# Side chains at the interface of a minibinder and a Vibrio endopeptidase

The target, a cell wall endopeptidase from Vibrio or possibly one domain of it: MDGLAKQRGKLPWPIKGRVLHSYGSTQGGQADWKGMVINANYEQPVKAVYPGKVVFADYLRGYGLVMLIDHGKGDMTLYGYNQVLTKKEGDKVTAGETIALAGDTGGQSRASVYFELRRNSRTENPQRWLTR

The starting design, a 91-residue helical minibinder: MKTKEELEKIAKKSYKKMIKFFEEALKETKDKDFKKALKEFIKRAKRVKQPEMYPKFYEEAVEILEKFKDLPAAHEIFDKLAILELKLEEQ

Co-folded model of the target and the binder:
């Protein structure tokens, strides 16, 4: 797996929707968003943005049902707030493959997707990686 | 609100887990350069007594992993560190 290095600005969106919260914007108090939040309908398909291996698929408080995909070279994407996870740890996925159904399991008042992009254990602005 | 003692206990547990992930990778990898880097890091990391030094060693750990990121054993450490971080934020 070759990682995300050549994919800046080229990744498909994990879900089609309006951005509710941008990376780096205030999350309240002293915290900033370390990912982005995208509006969704309940159980709308959430798609892997790049091929990889599922390395975590479970509930975490604050994140809800979470899908974490390793793309190689220390690059990962995280998909939170899901209502349903349709893949499990160890599964290989392709770009555009449905991996979850959107929800509000992170305690949100509406259905949405939390989307995080990580390189070498550090978050980056995921919208800079997504297509226009 | 967590006390200073509670925060130090959490930080120490996380730091020890990071060292354990490096020790596991040391057993798995066949790459001589990565083995050397892992051994030298583990030796220095285990001597740290002051929690305020943990962030410096965490950063060094990431730098080592980035240098060897083509290796499967380094990928496994990246995965485990990501999961550990997510679980700490859960609290």
């Amino acid at each position: 797996m070759d990682g995300l290095a050549k994919q800046r600005g080229k990744l498909p969106w994990p879900i089609k929707g309006r951005v509710l919260h941008s990376y780096g914007s205030t999350q309240g108090g002293q915290a900033d968003w370390k990912g982005m939040v995208i509006n969704a309908n309940y159980e709308q398909p959430v798609k892997a943005v790049y091929p990889g291996k599922v390395v975590f698929a479970d509930y975490l408080r604050g994140y809800g049902l979470v899908m974490l995909i390793d793309h190689g070279k220390g690059d990962m994407t995280l998909y939170g707030y899901n209502q349903v996870l349709t893949k499990k740890e160890g599964d290989k996925v392709t770009a555009g493959e449905t991996i979850a159904l959107a929800g509000d399991t992170g305690g949100q008042s509406r259905a949405s997707v939390y989307f995080e992009l990580r390189r070498n254990s550090r978050t980056e602005n995921p919208q800079r990686w997504l297509t226009r | 609100m967590k006390t200073k003692e509670e925060l130090e206990k959490i930080a120490k547990k996380s730091y020890k887990k990071m060292i354990k992930f490096f020790e596991e990778a040391l057993k798995e990898t066949k790459d001589k350069d990565f083995k050397k880097a892992l051994k030298e890091f583990i030796k220095r990391a285990k001597r740290v007594k002051q929690p305020e030094m943990y962030p410096k060693f965490y950063e060094e750990a990431v730098e080592i992993l980035e240098k060897f990121k083509d290796l499967p054993a380094a990928h496994e450490i990246f995965d485990k560190l990501a999961i550990l971080e997510l679980k700490l934020e859960e609290q």

The site combines strands and loops. The target's strands present nonpolar and aromatic side chains, including Val55, Phe56, Leu60, Tyr63, Leu68, Met76 and Leu78, along with charged Asp70, Glu116 and Arg118. Its loops contribute Arg61, Lys73, Gly74 and the stretch from Asn120 to Arg122. The binder lays helix 4 across the strands, while helix 3 meets the Asn120 loop.

Every structure and every shift in binding described here comes from computation, with no measurement to confirm it. Each variant is built on and compared with the working design, the best one so far.

## H75M + E90W

This pair is predicted to impair binding greatly. In the starting design, binder His75 hydrogen-bonds to the backbone of target Lys73, while binder Glu90, at the far end of helix 4, lies against target Leu60 and hydrogen-bonds to the Arg61 backbone. Both replacements are more hydrophobic, but the variant has no reliable pose, and their effects cannot be separated.

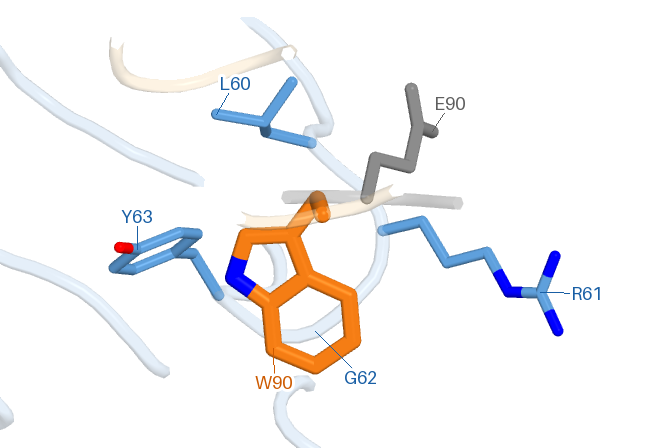
E90W beside target Leu60, Arg61 and Tyr63, with the old side chain gray, the new one orange and target residues blue. These views use one predicted model apiece and draw its polar contacts as dashes; the discussion ignores those that don't recur across predictions.

## V62A

A large impairment of binding is predicted for V62A. Binder Val62, on helix 3, rests against target Asn120. With alanine there, the binder's placement becomes uncertain. Losing two methyl groups may leave the target loop poorly supported.

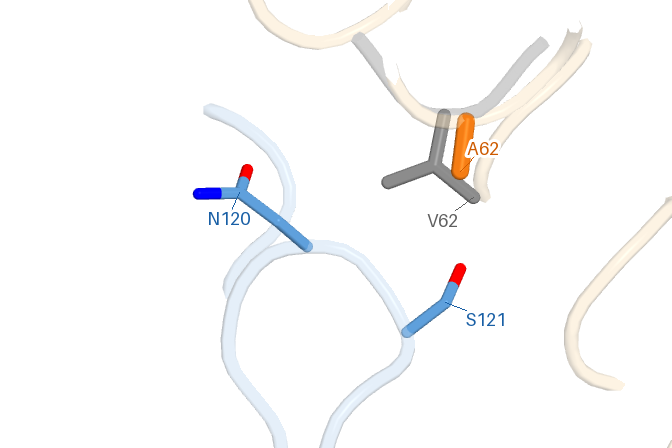
V62A with target Asn120 and Ser121.

## L86Y

L86Y is predicted to impair binding. Binder Leu86 sits among target Leu60, Tyr63 and Leu78. Tyrosine keeps these neighbors, reaches target Leu68 and Arg118, and hydrogen-bonds to Glu116. The added contacts do not explain the loss, although fitting a rigid ring and burying its hydroxyl could cost more than they return.

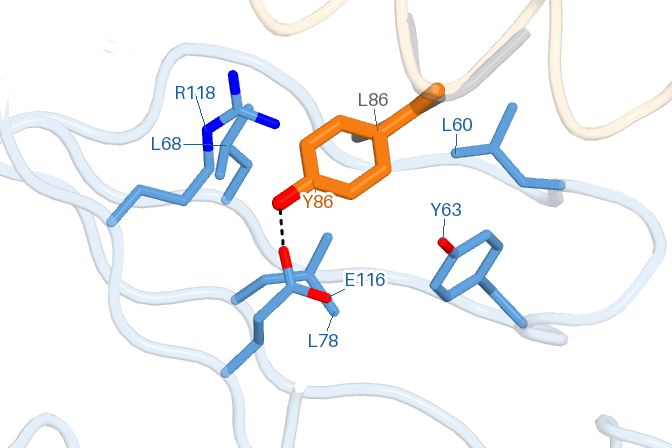
L86Y among target Leu60, Tyr63, Leu68, Leu78, Glu116 and Arg118.

## D79R

Reversing this charge is predicted to impair binding. Binder Asp79 touches target Val55 and Met76 and lies close to the like-charged target Asp70. Arginine removes that apparent repulsion and keeps the nonpolar neighbors, but forms no salt bridge with Asp70 here. The contacts leave the cause of the decline unclear.

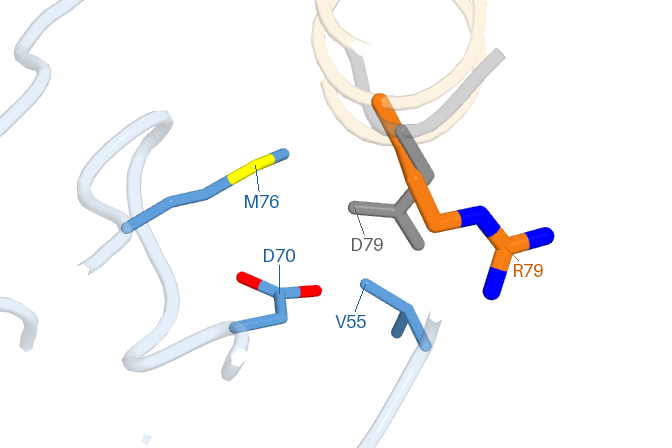
D79R with target Val55, Asp70 and Met76.

## E66L

Binding is predicted to be impaired by E66L. Binder Glu66 both touches and hydrogen-bonds to target Asn120, whereas leucine can only touch it. Elsewhere, binder Glu89 gains a salt bridge to target Arg118, and binder Lys69 is no longer close to target Arg119. Neither compensates, which suggests that the Asn120 amide needs its polar partner.

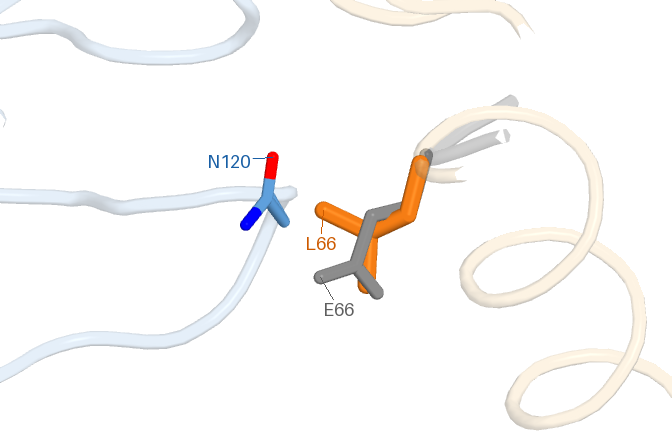
E66L next to target Asn120.

## E85A + E89L

Together, these substitutions are predicted to impair binding severely. Binder Glu85 forms a salt bridge with target Arg118, and binder Glu89 hydrogen-bonds to target Tyr63. Neither new side chain can make such bonds, and no dependable complex emerges. At least one of these polar links probably matters, though the pair does not show which.

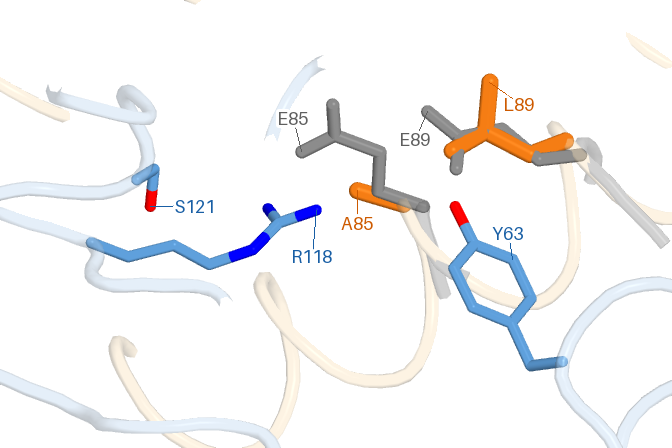
E85A + E89L near target Tyr63, Arg118 and Ser121.

## A82R

A82R is predicted to impair binding sharply. Binder Ala82 lies in the middle of helix 4's contact face, against target Met76. The arginine variant cannot be placed with confidence. A long, positively charged side chain is probably hard to accommodate on this greasy surface, especially with target Arg118 nearby.

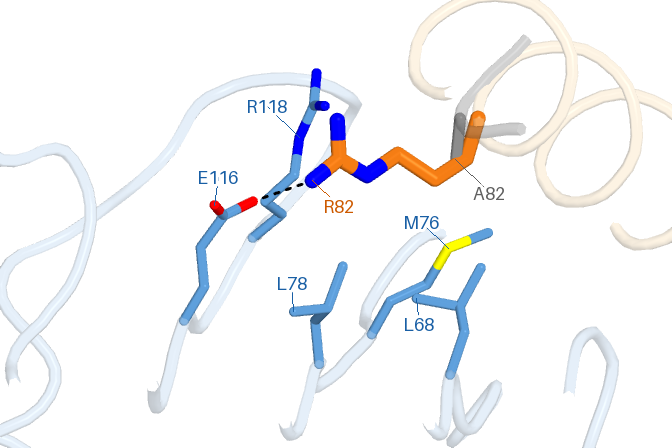
A82R with target Leu68, Met76, Leu78, Glu116 and Arg118.

## I83L

For I83L, the prediction is a large impairment of binding. Binder Ile83 leans on the ring of target Phe56. Leucine has the same size and similar hydrophobicity but branches one carbon farther from the backbone, and it yields no convincing pose. Shape may therefore count here as well as greasiness.

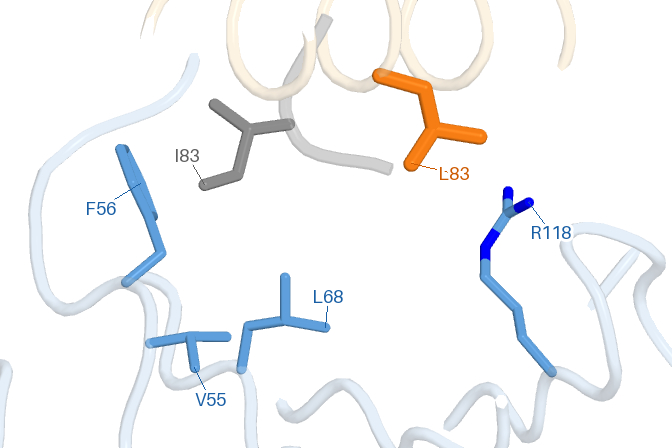
I83L with target Val55, Phe56, Leu68 and Arg118.

## I83Q

Glutamine at the same position is also predicted to impair binding greatly. It offers a polar amide where binder Ile83 gives target Phe56 a hydrocarbon surface, and the pose is again uncertain. Both replacements lack isoleucine's branch next to the backbone, a plausible shared cause.

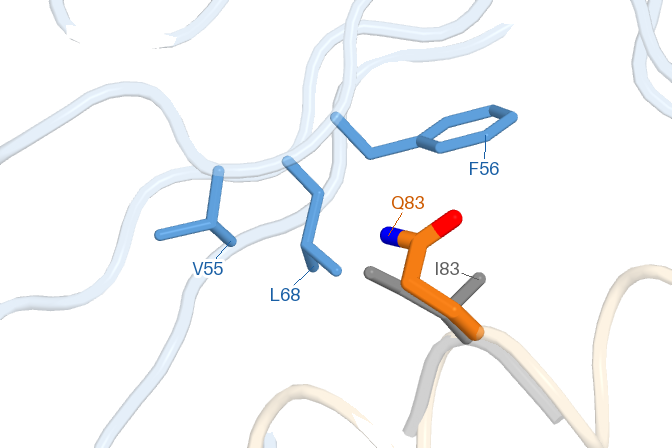
I83Q, laid onto the earlier design's pose, with target Val55, Phe56 and Leu68.

## H75Q

H75Q is predicted to improve binding, and it enters the working design. Binder His75 lies against target Gly72 and Lys73 and hydrogen-bonds to the Lys73 backbone. Glutamine gives up that bond and only grazes target Asp70 and Lys73. The contacts do not account for the gain, but they suggest that the histidine's bond is dispensable.

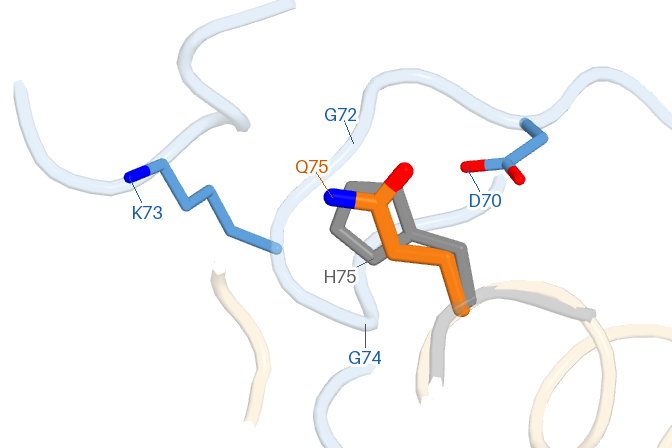
H75Q beside target Asp70, Gly72, Lys73 and Gly74.

## A82V

Valine at position 82 is predicted to improve binding and is carried forward with Gln75. Whereas binder Ala82 reaches only target Met76, valine also meets target Leu68, Arg118 and Ser121. Set beside the arginine result, this suggests a small hollow that a compact nonpolar side chain can fill.

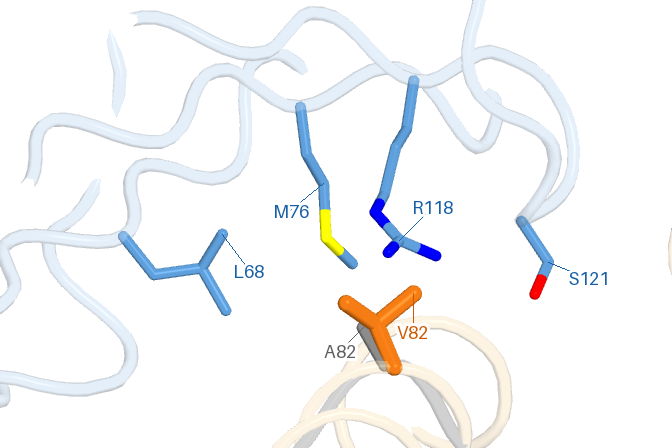
A82V among target Leu68, Met76, Arg118 and Ser121.

## V82A + E90Y

This combination is predicted to impair binding. Returning binder position 82 to alanine shrinks its contacts to target Met76 alone. Binder Tyr90 lies along target Arg61, Gly62 and Tyr63, without glutamate's Leu60 contact or hydrogen bonds to Arg61. Undoing the valine probably contributes, so tyrosine's own effect remains unknown.

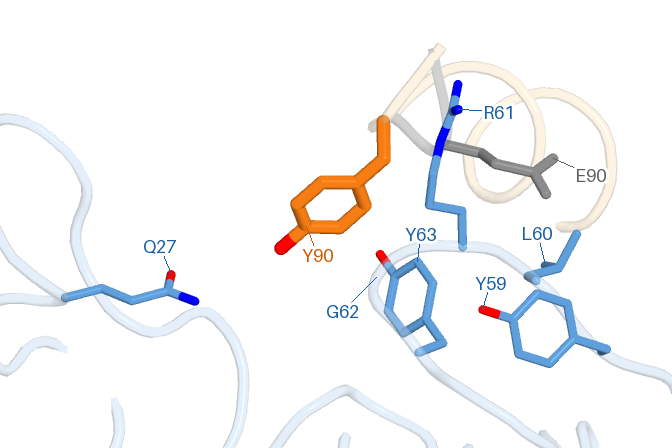
E90Y with target Tyr59, Leu60, Arg61, Gly62 and Tyr63.

## F78M + L86F

The pair is predicted to impair binding heavily. Binder Phe78 covers target Gly74, Asn120 and Ser121, and binder Leu86 nestles against target Leu60, Tyr63 and Leu78. The variant trades a ring for a flexible chain at one site, adds a ring at the other, and has no trustworthy pose. Crowding at position 86 would fit the tyrosine result, but either substitution could be responsible.

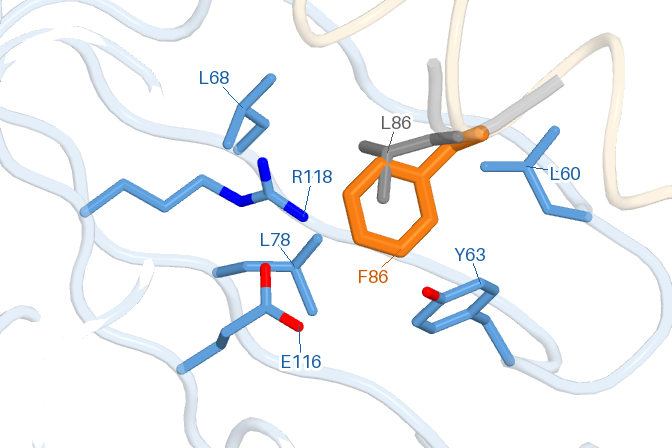
L86F, laid onto the earlier design's pose, with target Leu60, Tyr63, Leu68 and Leu78.

## E63K

E63K is predicted to leave binding essentially unchanged and is not kept. Neither glutamate nor lysine at this position on binder helix 3 makes a lasting contact with the target, which probably explains why the charge reversal is tolerated. Binder Gln75 picks up a contact with target Gly72, to no evident benefit.

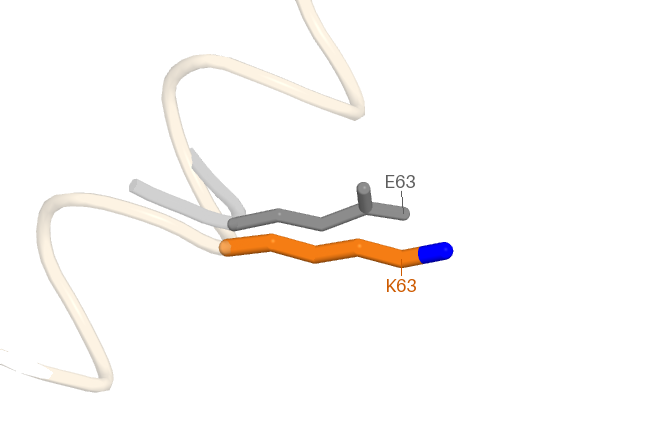
E63K, with no target residue close enough to be drawn.

## E89N + E90S

These substitutions are predicted to improve binding, and both join the working design. Binder Asn89 retains the hydrogen bond to target Tyr63 and now also rests against that residue. Binder Ser90 keeps the Leu60 contact and the backbone hydrogen bond to target Arg61, drops glutamate's additional bond to Arg61, and gains Tyr63. Binder Leu86 loses touch with target Leu60. Shorter, neutral side chains may let the helix end settle around Tyr63, though neither can be credited alone.

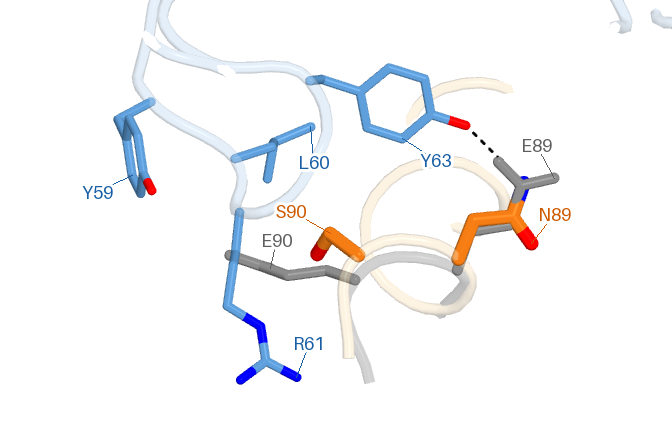
E89N + E90S with target Tyr59, Leu60, Arg61 and Tyr63.

## E59N

No appreciable change in binding is predicted for E59N, so glutamate stays. Binder Glu59 makes a salt bridge with target Arg122, and asparagine replaces it with a hydrogen bond. A neutral polar partner appears sufficient for this loop arginine.

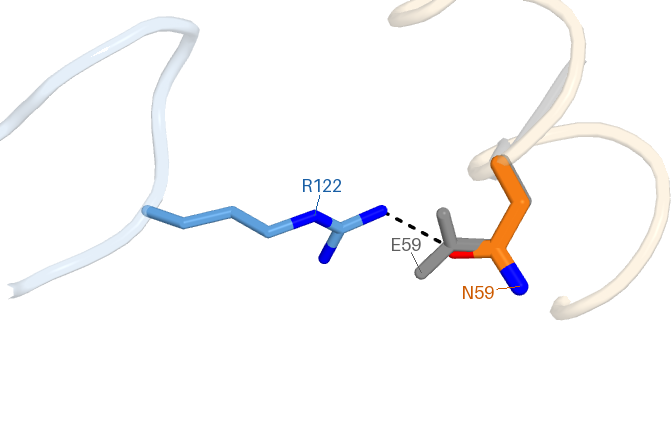
E59N opposite target Arg122.

## D79R + E85D

Binding is predicted to stay about the same with this pair, which is not adopted. This time binder Arg79 does form a salt bridge with target Asp70, and it adds a Met76 contact. Binder Asp85 preserves the bridge to target Arg118. Meanwhile, binder Gln75 settles against target Lys73, and binder Phe78 loses Ser121. The contrast with D79R alone could reflect Asp85 or the substitutions adopted since; in neither setting does the arginine variant come out ahead.

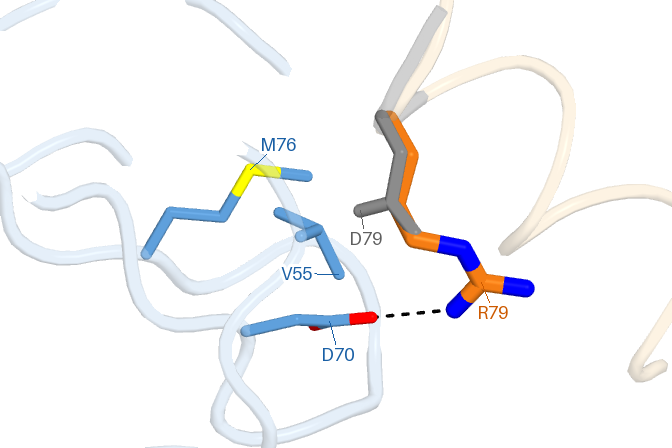
D79R with target Val55, Asp70 and Met76.

## F78L + V82A

A large impairment of binding is predicted for this pair. Binder Leu78 only skims target Gly74, Asn120 and Ser121, which phenylalanine covers, and binder Ala82 again reaches only target Met76. Binder Asp70 also loses its packing against target Lys73. Shrinking side chains on adjacent helical turns probably leaves the center underfilled, although leucine's share is not isolated.

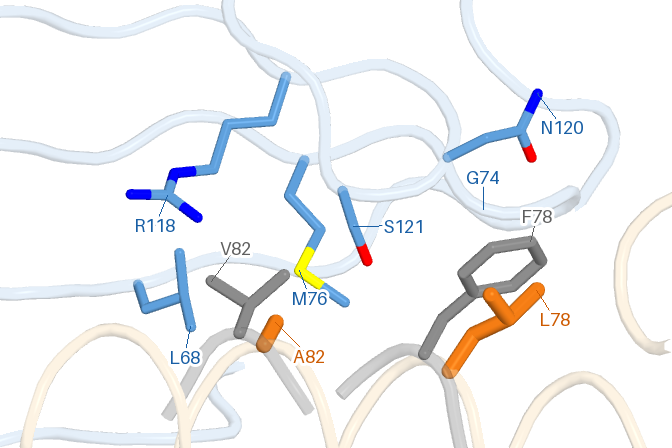
F78L + V82A with target Leu68, Gly74, Met76, Arg118, Asn120 and Ser121.

## Y58K

Y58K is predicted to have little or no effect on binding, and tyrosine is retained. Binder Tyr58 hydrogen-bonds to target Ser121, whereas lysine finds no stable partner. Binder Ser90 also loses its contact with target Tyr63. The bond to Ser121 seems to contribute little.

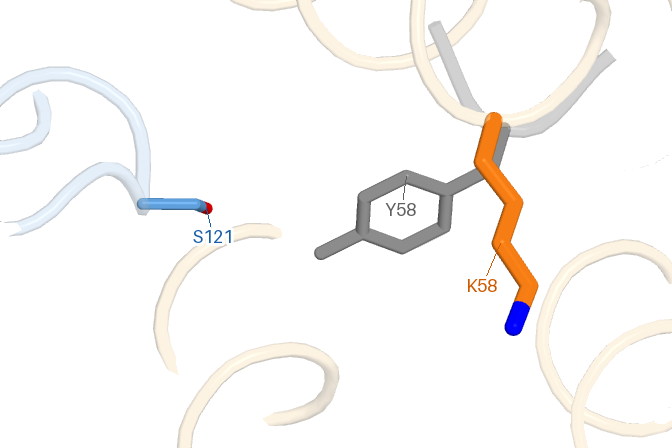
Y58K near target Ser121.

## The resulting design

The best design overall carries H75Q + A82V + E89N + E90S, all on helix 4. It is predicted to improve binding greatly over the starting design, and its interface is modelled with confidence.

Its sequence: MKTKEELEKIAKKSYKKMIKFFEEALKETKDKDFKKALKEFIKRAKRVKQPEMYPKFYEEAVEILEKFKDLPAAQEIFDKLVILELKLNSQ

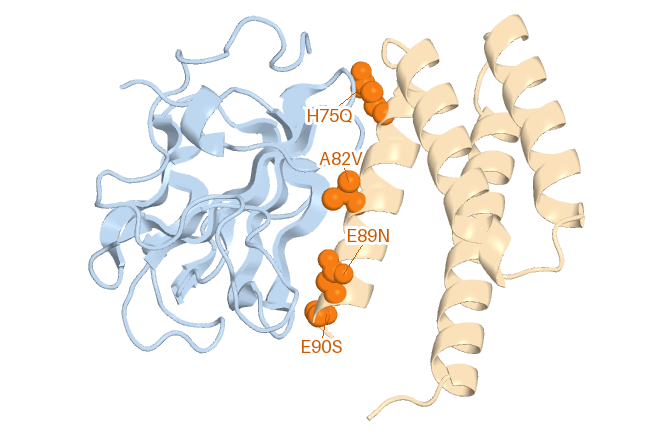
The final complex, with the target pale blue, the binder pale orange and the side chains that differ from the start as orange spheres.

## What this target wants from a binder

The predictions favor a closely fitted nonpolar center on helix 4: binder Val82 against target Leu68 and Met76, Ile83 against target Phe56, and Leu86 against target Tyr63 and Leu78. They disfavor arginine at binder position 82, leucine or glutamine at 83, and tyrosine at 86, despite its extra contacts. Binder Phe78 also looks worth keeping, though it is only ever replaced as part of a pair.

At the target's Asn120 loop, the predictions favor valine's bulk at binder position 62 and a hydrogen-bonding side chain such as glutamate at 66. Farther along the interface, they support an acid at 85 facing target Arg118, and the small polar pair Asn89 and Ser90 around target Tyr63 and Arg61. Glutamine is preferred to histidine at 75, while binder positions 58, 59 and 63 tolerate the substitutions tried.

Above all, the predictions argue against trading polar links for hydrophobic side chains at the edges, forcing bulk into the center, or assuming that an added hydrogen bond or salt bridge makes a better design.